Shaping an antibody Fv against 3-hydroxyisobutyrate dehydrogenase

The starting design is an antibody Fv whose heavy chain (HC) and light chain (LC) sit against helices and loops of 3-hydroxyisobutyrate dehydrogenase from leotiomyceta. All structures and changes in binding here are computed predictions, not measurements.

Target sequence: MLGLSEAMLLGKRLGVDPQVLADIINNSTGRCWSSEINHPVPGVKARDSSPPAHRNYEGGFVTKLAHKDLALAVSAAKEANVPLAVARCVEETYRPLAKSKEFGDRDFSVIYEALDSLGFTGQSSKL

Starting design: VH: QVQLVQSGAEVKKPGASVKVSCKASGYTLTYDHMNWVRQAPRQGLEWMGMISSSGGFKRYAQKFKDRVTMTRDTSTSTVYMELSSLRSEDTAVYYCARKDSSSDYGALDYWGQGTLVTVSS VL: DIVMTQTPLSLSVTPGQPASISCRSSESDGGFLGSIFYYWYLHKPGQPPQLLIYLVSNRASGVPDRFSGSGSGTDFTLKISRVEAEDVGVYYCMQNDLSSITFGGGTKVEIK

Modelled complex:
């Protein structure tokens, strides 16, 4: 979900038609359940899906629960001595959204809108 | 030149609804998020909510969540804010304000002229 | 939601003298990808609000250099080095996180 949301936002900011990009992804190595069934971009059609992004991200798998599952996976990996690069980053990225009143009860695909709400300022936090 | 032009002043009775329009010109709407802010007499600025550039994502302040609806018509470059079940406390100047999601500022950088809504018996 | 506490509520200033306005945020973390940012606005009578300062300390285009912003953590300050008659109005701090936008209560600046 997070990787798909970043790719779709990148395409939007470069002037690529979101539907064209979504079709390309779904015919390539980037295809996944998120891109085919639970697409994060409002109005993007994929298969016969009716994703939460078409209804203000209401219904579906809420961000609080998605983060809870990520936190459980990170905890299990720590106990099993499994190093996580990607999954740890994803858990950390979702954590503030899970605590948010506006994002926490919305489908986890709402992370696309969280990203789209940022200009370039999200990168300036490193400074 | 960016301009946000709002609909004219309105007088409403308690229990009615009001729909304020905000028309944008002088820029591409692809990246703008439109926000609504009001100011009641002798009160501070109060954020009501926002609608995303696509119109597919909306956030409402908790105070207004059950009474406010924001919509977007991209073909006319117009955003609408509808407030229902009006009360005398809803007498205010209502502003639309742009946040450009492509900028690194994150500010409400352009504001409409304001729309006075008066709610009286 | 983040609460912005602004002081003082009003300020009466002799022309040419400095003014200082304080704002305190209830939250100190950076939010989603460090996205919590702070701004200053001026609301003059009969006009829409005007952006003065963005991202704590940057002046918006066309804002005189007598305006400066500073701060870190939860504490932010707007300074006017020499108040002029045109600076009269109500000053607001604002935060913008991805959940909501919150304004401070405002500071009315008047000329003595």
């Amino acid at each position: 979900m997070l990787g798909l949301s970043e790719a779709m936002l990148l395409g939007k900011r470069l002037g690529v038609d979101p539907q064209v990009l979504a079709d390309i992804i779904n015919n390539s190595t980037g295809r996944c359940w998120s891109s085919e069934i639970n697409h994060p971009v409002p109005g993007v059609k994929a298969r016969d899906s009716s994703p939460p992004a078409h209804r203000n991200y209401e219904g579906g798998f809420v961000t609080k629960l998605a983060h809870k599952d990520l936190a459980l996976a990170v905890s299990a990996a720590k106990e099993a001595n499994v190093p996580l690069a990607v999954a740890r980053c994803v858990e950390e990225t979702y954590r503030p959204l899970a605590k948010s009143k506006e994002f926490g009860d919305r489908d986890f695909s709402v992370i696309y809108e969280a990203l789209d709400s940022l200009g370039f300022t999200g990168q300036s936090s490193k400074l | 030149q960016v301009q946000l032009v709002q609909s004219g002043a309105e007088v409403k009775k308690p229990g009615a609804s009001v729909k304020v329009s905000c028309k944008a010109s002088g820029y591409t709407l692809t990246y703008d998020h439109m926000n609504w802010v009001r100011q009641a007499p002798r009160q501070g600025l109060e954020w009501m909510g926002m609608i995303s550039s696509s119109g597919g994502f909306k956030r409402y302040a908790q105070k207004f969540k059950d009474r406010v609806t924001m919509t977007r018509d991209t073909s006319t470059s117009t955003v609408y804010m509808e407030l229902s079940s009006l009360r005398s406390e809803d007498t205010a100047v209502y502003y639309c304000a742009r946040k450009d999601s492509s900028s690194d500022y994150g500010a409400l950088d352009y504001w409409g002229q304001g729309t006075l809504v008066t709610v009286s018996s | 939601d983040i609460v912005m506490t602004q002081t003082p509520l009003s300020l009466s200033v002799t022309p040419g003298q400095p003014a200082s306005i304080s704002c305190r945020s209830s939250e100190s973390d950076g939010g989603f990808l460090g996205s919590i940012f702070y701004y200053w606005y001026l609301h003059k009578p009969g006009q829409p609000p005007q952006l003065l300062i963005y991202l704590v300390s940057n002046r918006a285009s066309g804002v005189p250099d007598r305006f400066s912003g500073s701060g870190s953590g939860t504490d932010f300050t707007l300074k006017i080095s020499r108040v002029e008659a045109e600076d009269v109005g109500v000053y607001y701090c604002m935060q913008n996180d991805l959940s909501s936008i919150t304004f401070g209560g405002g500071t009315k600046v008047e000329i003595k």

Numbering runs sequentially along each chain, and binder residues always carry HC or LC. HC F57 lies against target Y57, F103, R106, V110 and E113, while LC F32 and LC L98 cover a largely hydrophobic surface around target A114 and L118. Hydrogen bonds link the heavy chain loops to target K12, R13, N56, R106, D116 and S117. Each mutant is compared with the parent sequence, the best design up to that point.

1. What happens when HC S52A, HC G56V, HC S101T and LC S35Q are combined? The HC S101 backbone hydrogen-bonds to target R13, while the other three residues only graze the target. The mutant ranks about the same and is set aside. The pose shifts, with HC V56 meeting target P42 and N56 and HC T101 resting on R13. Lost packing by HC Y31 and LC S99 may offset these gains.

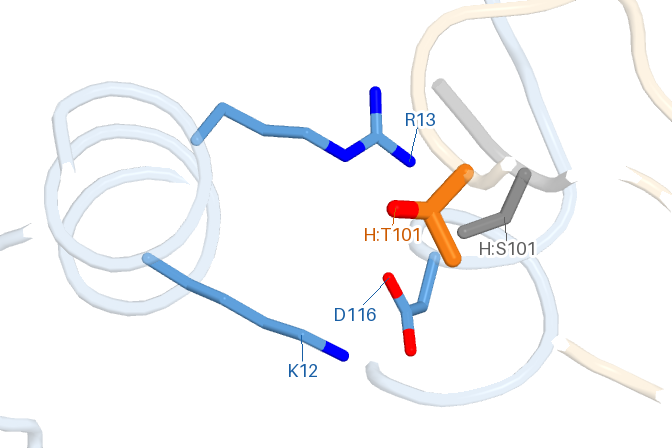
HC S101T is shown near target K12, R13 and D116, with the old side chain gray, the new one orange and target residues blue. Here and below, any dashes link polar atoms that lie close in one sampled model; the text follows the consensus of the predictions, so the two can differ.

2. What if HC S101T and LC S35Q come with LC F37L and LC D97S instead? HC S101 bonds to target R13, LC S35 brushes L118, and the other two make no lasting contact. This mutant ranks better and becomes the parent sequence. HC T101 keeps its bond and packs against target D116, LC L37 reaches L118, and HC H33 gains a hydrogen bond to D116. The added packing probably helps, though this mutant cannot single out one substitution.

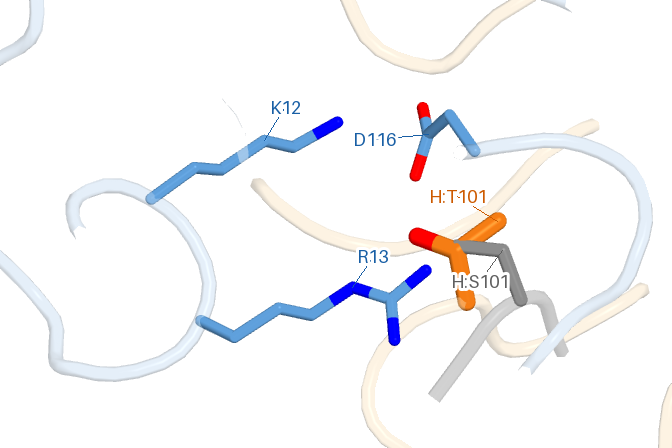
HC S101T is shown with target K12, R13 and D116.

3. How does HC Y105T fare? The tyrosine, in CDR-H3, only skims target G119. The ranking improves, and the substitution is carried forward. Threonine makes just a glancing contact with target F120, so the contacts do not explain the gain.

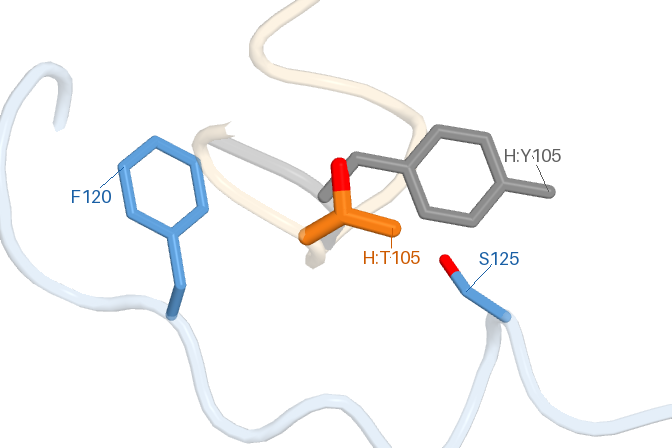
HC Y105T appears beside target F120 and S125.

4. What does LC F32V do? This CDR-L1 phenylalanine spans target T93, L97, I111, A114, L115 and L118. The mutant ranks worse and is dropped. Valine scarcely reaches target L118, and LC L33 takes over only part of the vacated surface. The patch seems to need a larger hydrophobic side chain.

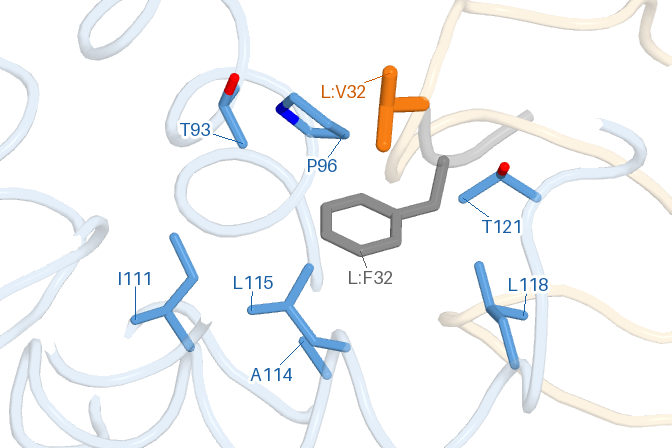
LC F32V is drawn with target residues including T93, I111, L115 and L118.

5. What follows from reversing a charge with HC K58D? The lysine, in CDR-H2, hydrogen-bonds through its backbone to target N56 and R106. The result ranks far worse, so the parent sequence stays. The pose shifts, both bonds vanish, and HC D104 loses its bonds to target T121. Because the lysine's bonds come from the backbone, aspartate may act indirectly, through charge or loop shape.

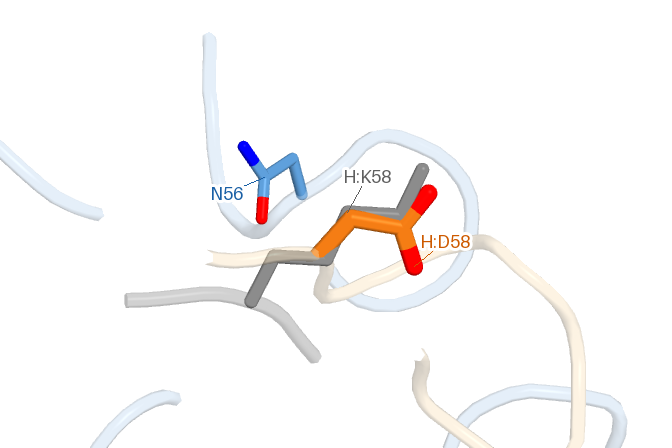
HC K58D is shown next to target N56.

6. What if LC L37F restores the starting residue? The leucine, in CDR-L1, sits against target L118 and F120. The reversal ranks worse, and leucine is retained. Phenylalanine holds target L118 but loses F120, and the HC D104 bonds to T121 go too. A branched side chain appears to fit better than a ring, suggesting that leucine contributes to the gain in mutant 2.

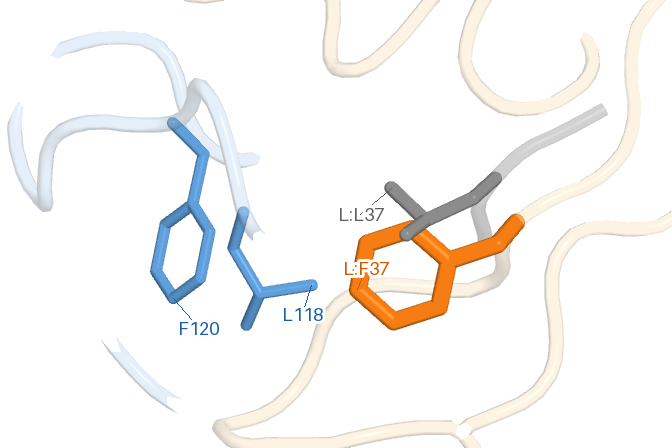
LC L37F appears with target L118 and F120.

7. How do HC S103L, LC Q35V, LC S97L and LC L98K work together? Both serines touch the target lightly, and LC Q35 bonds to the target F120 backbone. LC L98 lies against target P96, L97, F103 and L118. The combination ranks worse and is not kept. LC K98 retains a backbone bond to target S100 but none of that packing, and LC V35 loses the glutamine's bond. Placing a charge by a hydrophobic surface is a plausible cause, though it is not isolated.

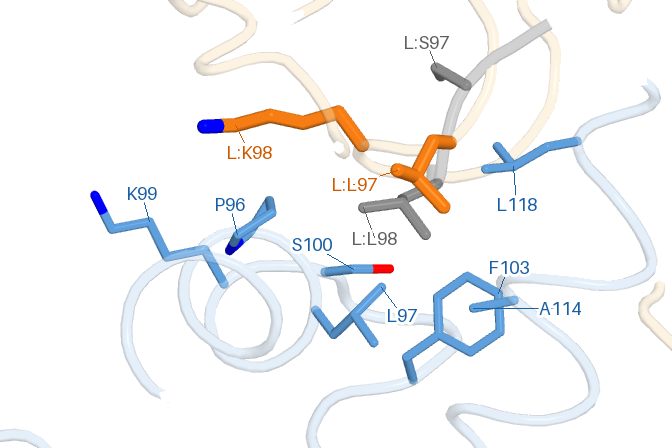
LC L98K and LC S97L are shown with target residues including P96, L97, S100 and F103.

8. What comes of HC S53K, HC G56P, LC F32G and LC S99T? HC S53 hydrogen-bonds to target K12, LC F32 covers the hydrophobic patch, and the others make only faint contact. The mutant ranks worse, leaving the parent sequence in place. In a shifted pose, the K12 bond and the ring's packing disappear. HC P56 meets target P42 and LC T99 settles against P96, L97, S100 and F103, apparently too little to compensate.

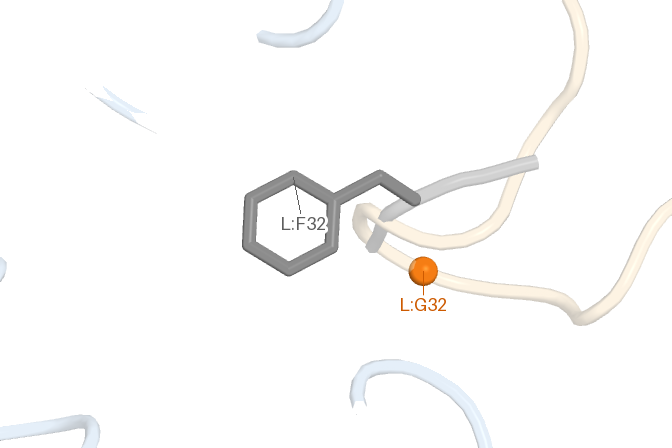
LC F32G is shown with the old binder laid onto the new pose and no target residue close enough to draw.

9. What about HC T30S, HC H33W, HC S102E and LC L33I? HC H33 bonds to target D116 and rests on S117, while the others hardly touch. This set ranks worse and is discarded. HC W33 adds contact with target E113 and LC I33 spreads over the hydrophobic patch, but LC F32 loses L97 and I111, and HC K58 loses its R106 bond. The new contacts may be displacing more useful ones.

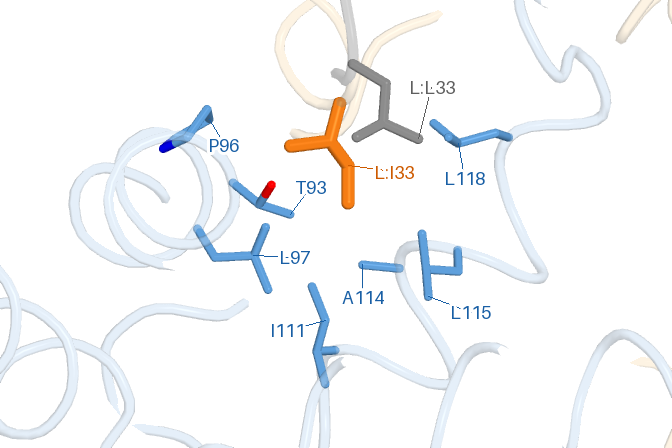
LC L33I is drawn with target residues including T93, L97, A114 and L118.

10. What is the effect of HC F57D? This CDR-H2 ring nestles among target Y57, F103, R106, V110 and E113. The mutant ranks far worse and is dropped. No reliable pose emerges, so its contacts are unknown. Losing the ring and placing a negative charge near target E113 could both contribute.

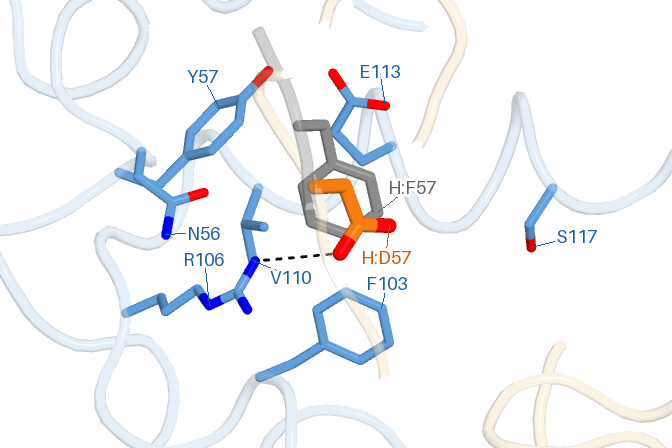
HC F57D is shown with target residues including Y57, F103, R106 and E113.

11. How does HC F57W compare? It replaces the same ring, between target Y57, F103 and their neighbours, with a larger one. It ranks far worse than the parent sequence, which stands. Tryptophan touches the same residues, but HC K58 loses its bond to target R106 and HC D104 its bond to the T121 backbone. The extra bulk may disturb the surrounding fit.

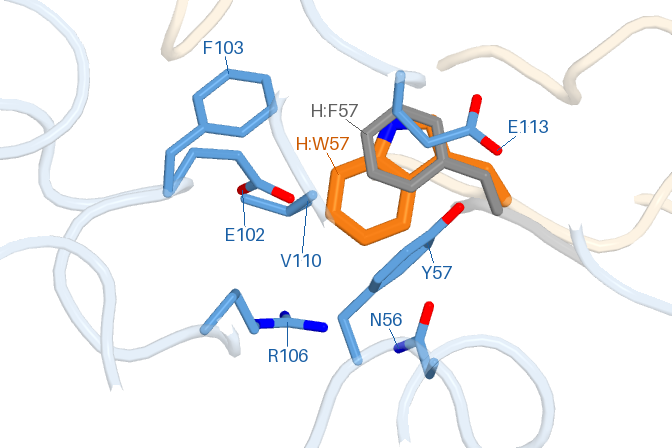
HC F57W appears among target residues including Y57, F103, R106 and V110.

12. What does LC N96E change? The asparagine, in CDR-L3, lightly touches target S117 and L118. The mutant ranks better and becomes the parent sequence. Glutamate packs against target L118, and LC L55 now meets F120. No salt bridge appears, so the benefit may come from length more than charge.

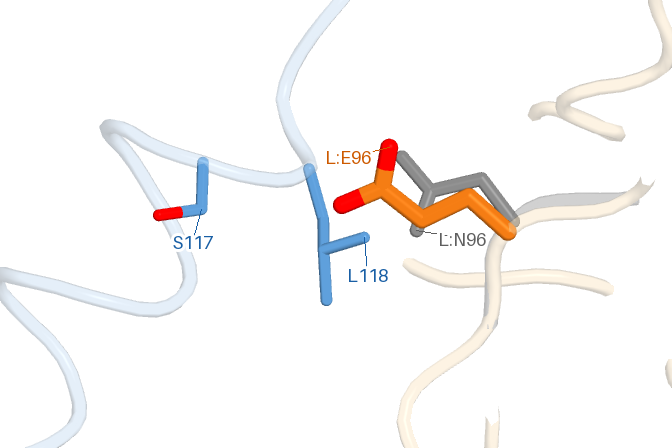
LC N96E is shown beside target S117 and L118.

13. What happens with HC D104I? This CDR-H3 aspartate hydrogen-bonds to the target backbone from T121 to S124 and to the T121 side chain. The ranking is essentially unchanged, and aspartate stays. Isoleucine makes a backbone bond to target G122 and lies against G122 and Q123. Packing may make up for the lost bonds, which may be worth little where water competes for them.

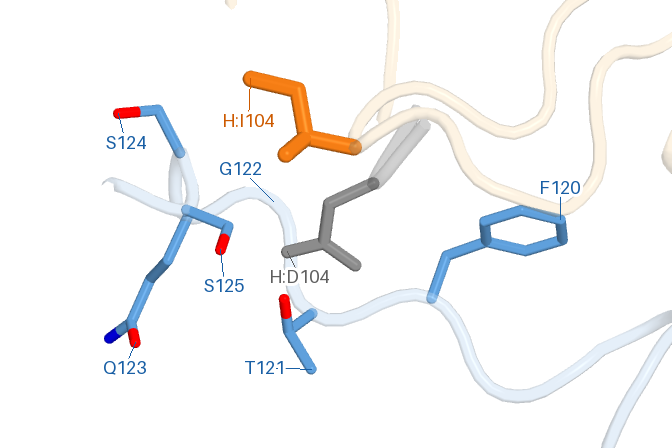
HC D104I is drawn along target F120 to S125.

14. Where does HC F57S lead? In the current parent sequence, the ring contacts target Y57, F103, R106 and E113. The mutant ranks far worse and is not adopted. Serine hydrogen-bonds to target E113 but loses the other partners, and the salt bridge from HC R59 to target E102 breaks. A small polar group seemingly cannot replace the ring's broad packing.

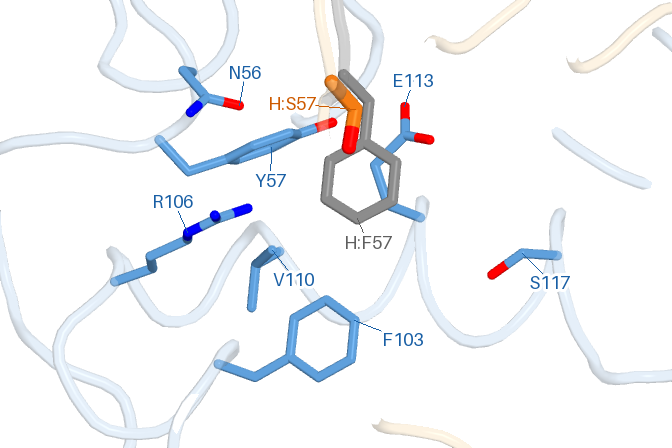
HC F57S is shown with target residues including Y57, F103, R106 and E113.

The best design overall is mutant 12, which carries HC S101T, HC Y105T, LC S35Q, LC F37L, LC N96E and LC D97S. It ranks far better than the start, and its predicted interface is moderately confident.

Final design: VH: QVQLVQSGAEVKKPGASVKVSCKASGYTLTYDHMNWVRQAPRQGLEWMGMISSSGGFKRYAQKFKDRVTMTRDTSTSTVYMELSSLRSEDTAVYYCARKDTSSDTGALDYWGQGTLVTVSS VL: DIVMTQTPLSLSVTPGQPASISCRSSESDGGFLGQILYYWYLHKPGQPPQLLIYLVSNRASGVPDRFSGSGSGTDFTLKISRVEAEDVGVYYCMQESLSSITFGGGTKVEIK

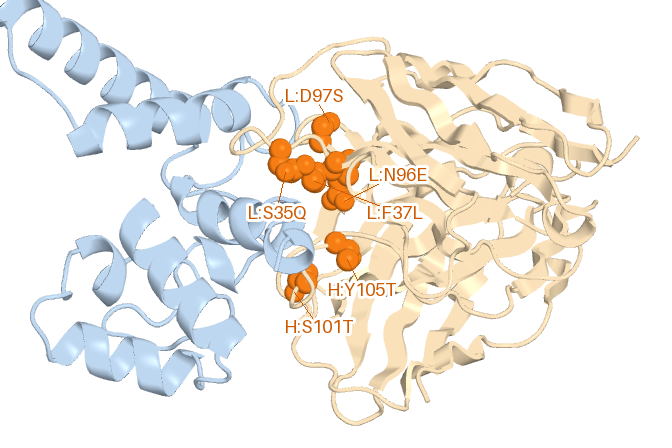
The final complex shows the target in pale blue and the binder in pale orange, with side chains that differ from the start as orange spheres.

What does this target want from a binder? The predictions most strongly favor phenylalanine at HC 57, against target Y57, F103, R106 and E113, with lysine beside it at HC 58. They also favor a large hydrophobic side chain at LC 32 for the helical patch, leucine at LC 37 for target L118 and F120, glutamate at LC 96, and threonine over tyrosine at HC 105. Support for LC L98, LC Q35, HC H33, HC S53 and HC T101 is less direct, since they change only in groups. HC 104 accepts either aspartate or isoleucine.

The predictions argue against a charged, small or bulkier residue at HC 57, aspartate at HC 58, a small side chain at LC 32, phenylalanine at LC 37 and, more tentatively, lysine at LC 98. They favor adding packing around target D116, L118 and F120 while leaving HC F57 and LC F32 seated.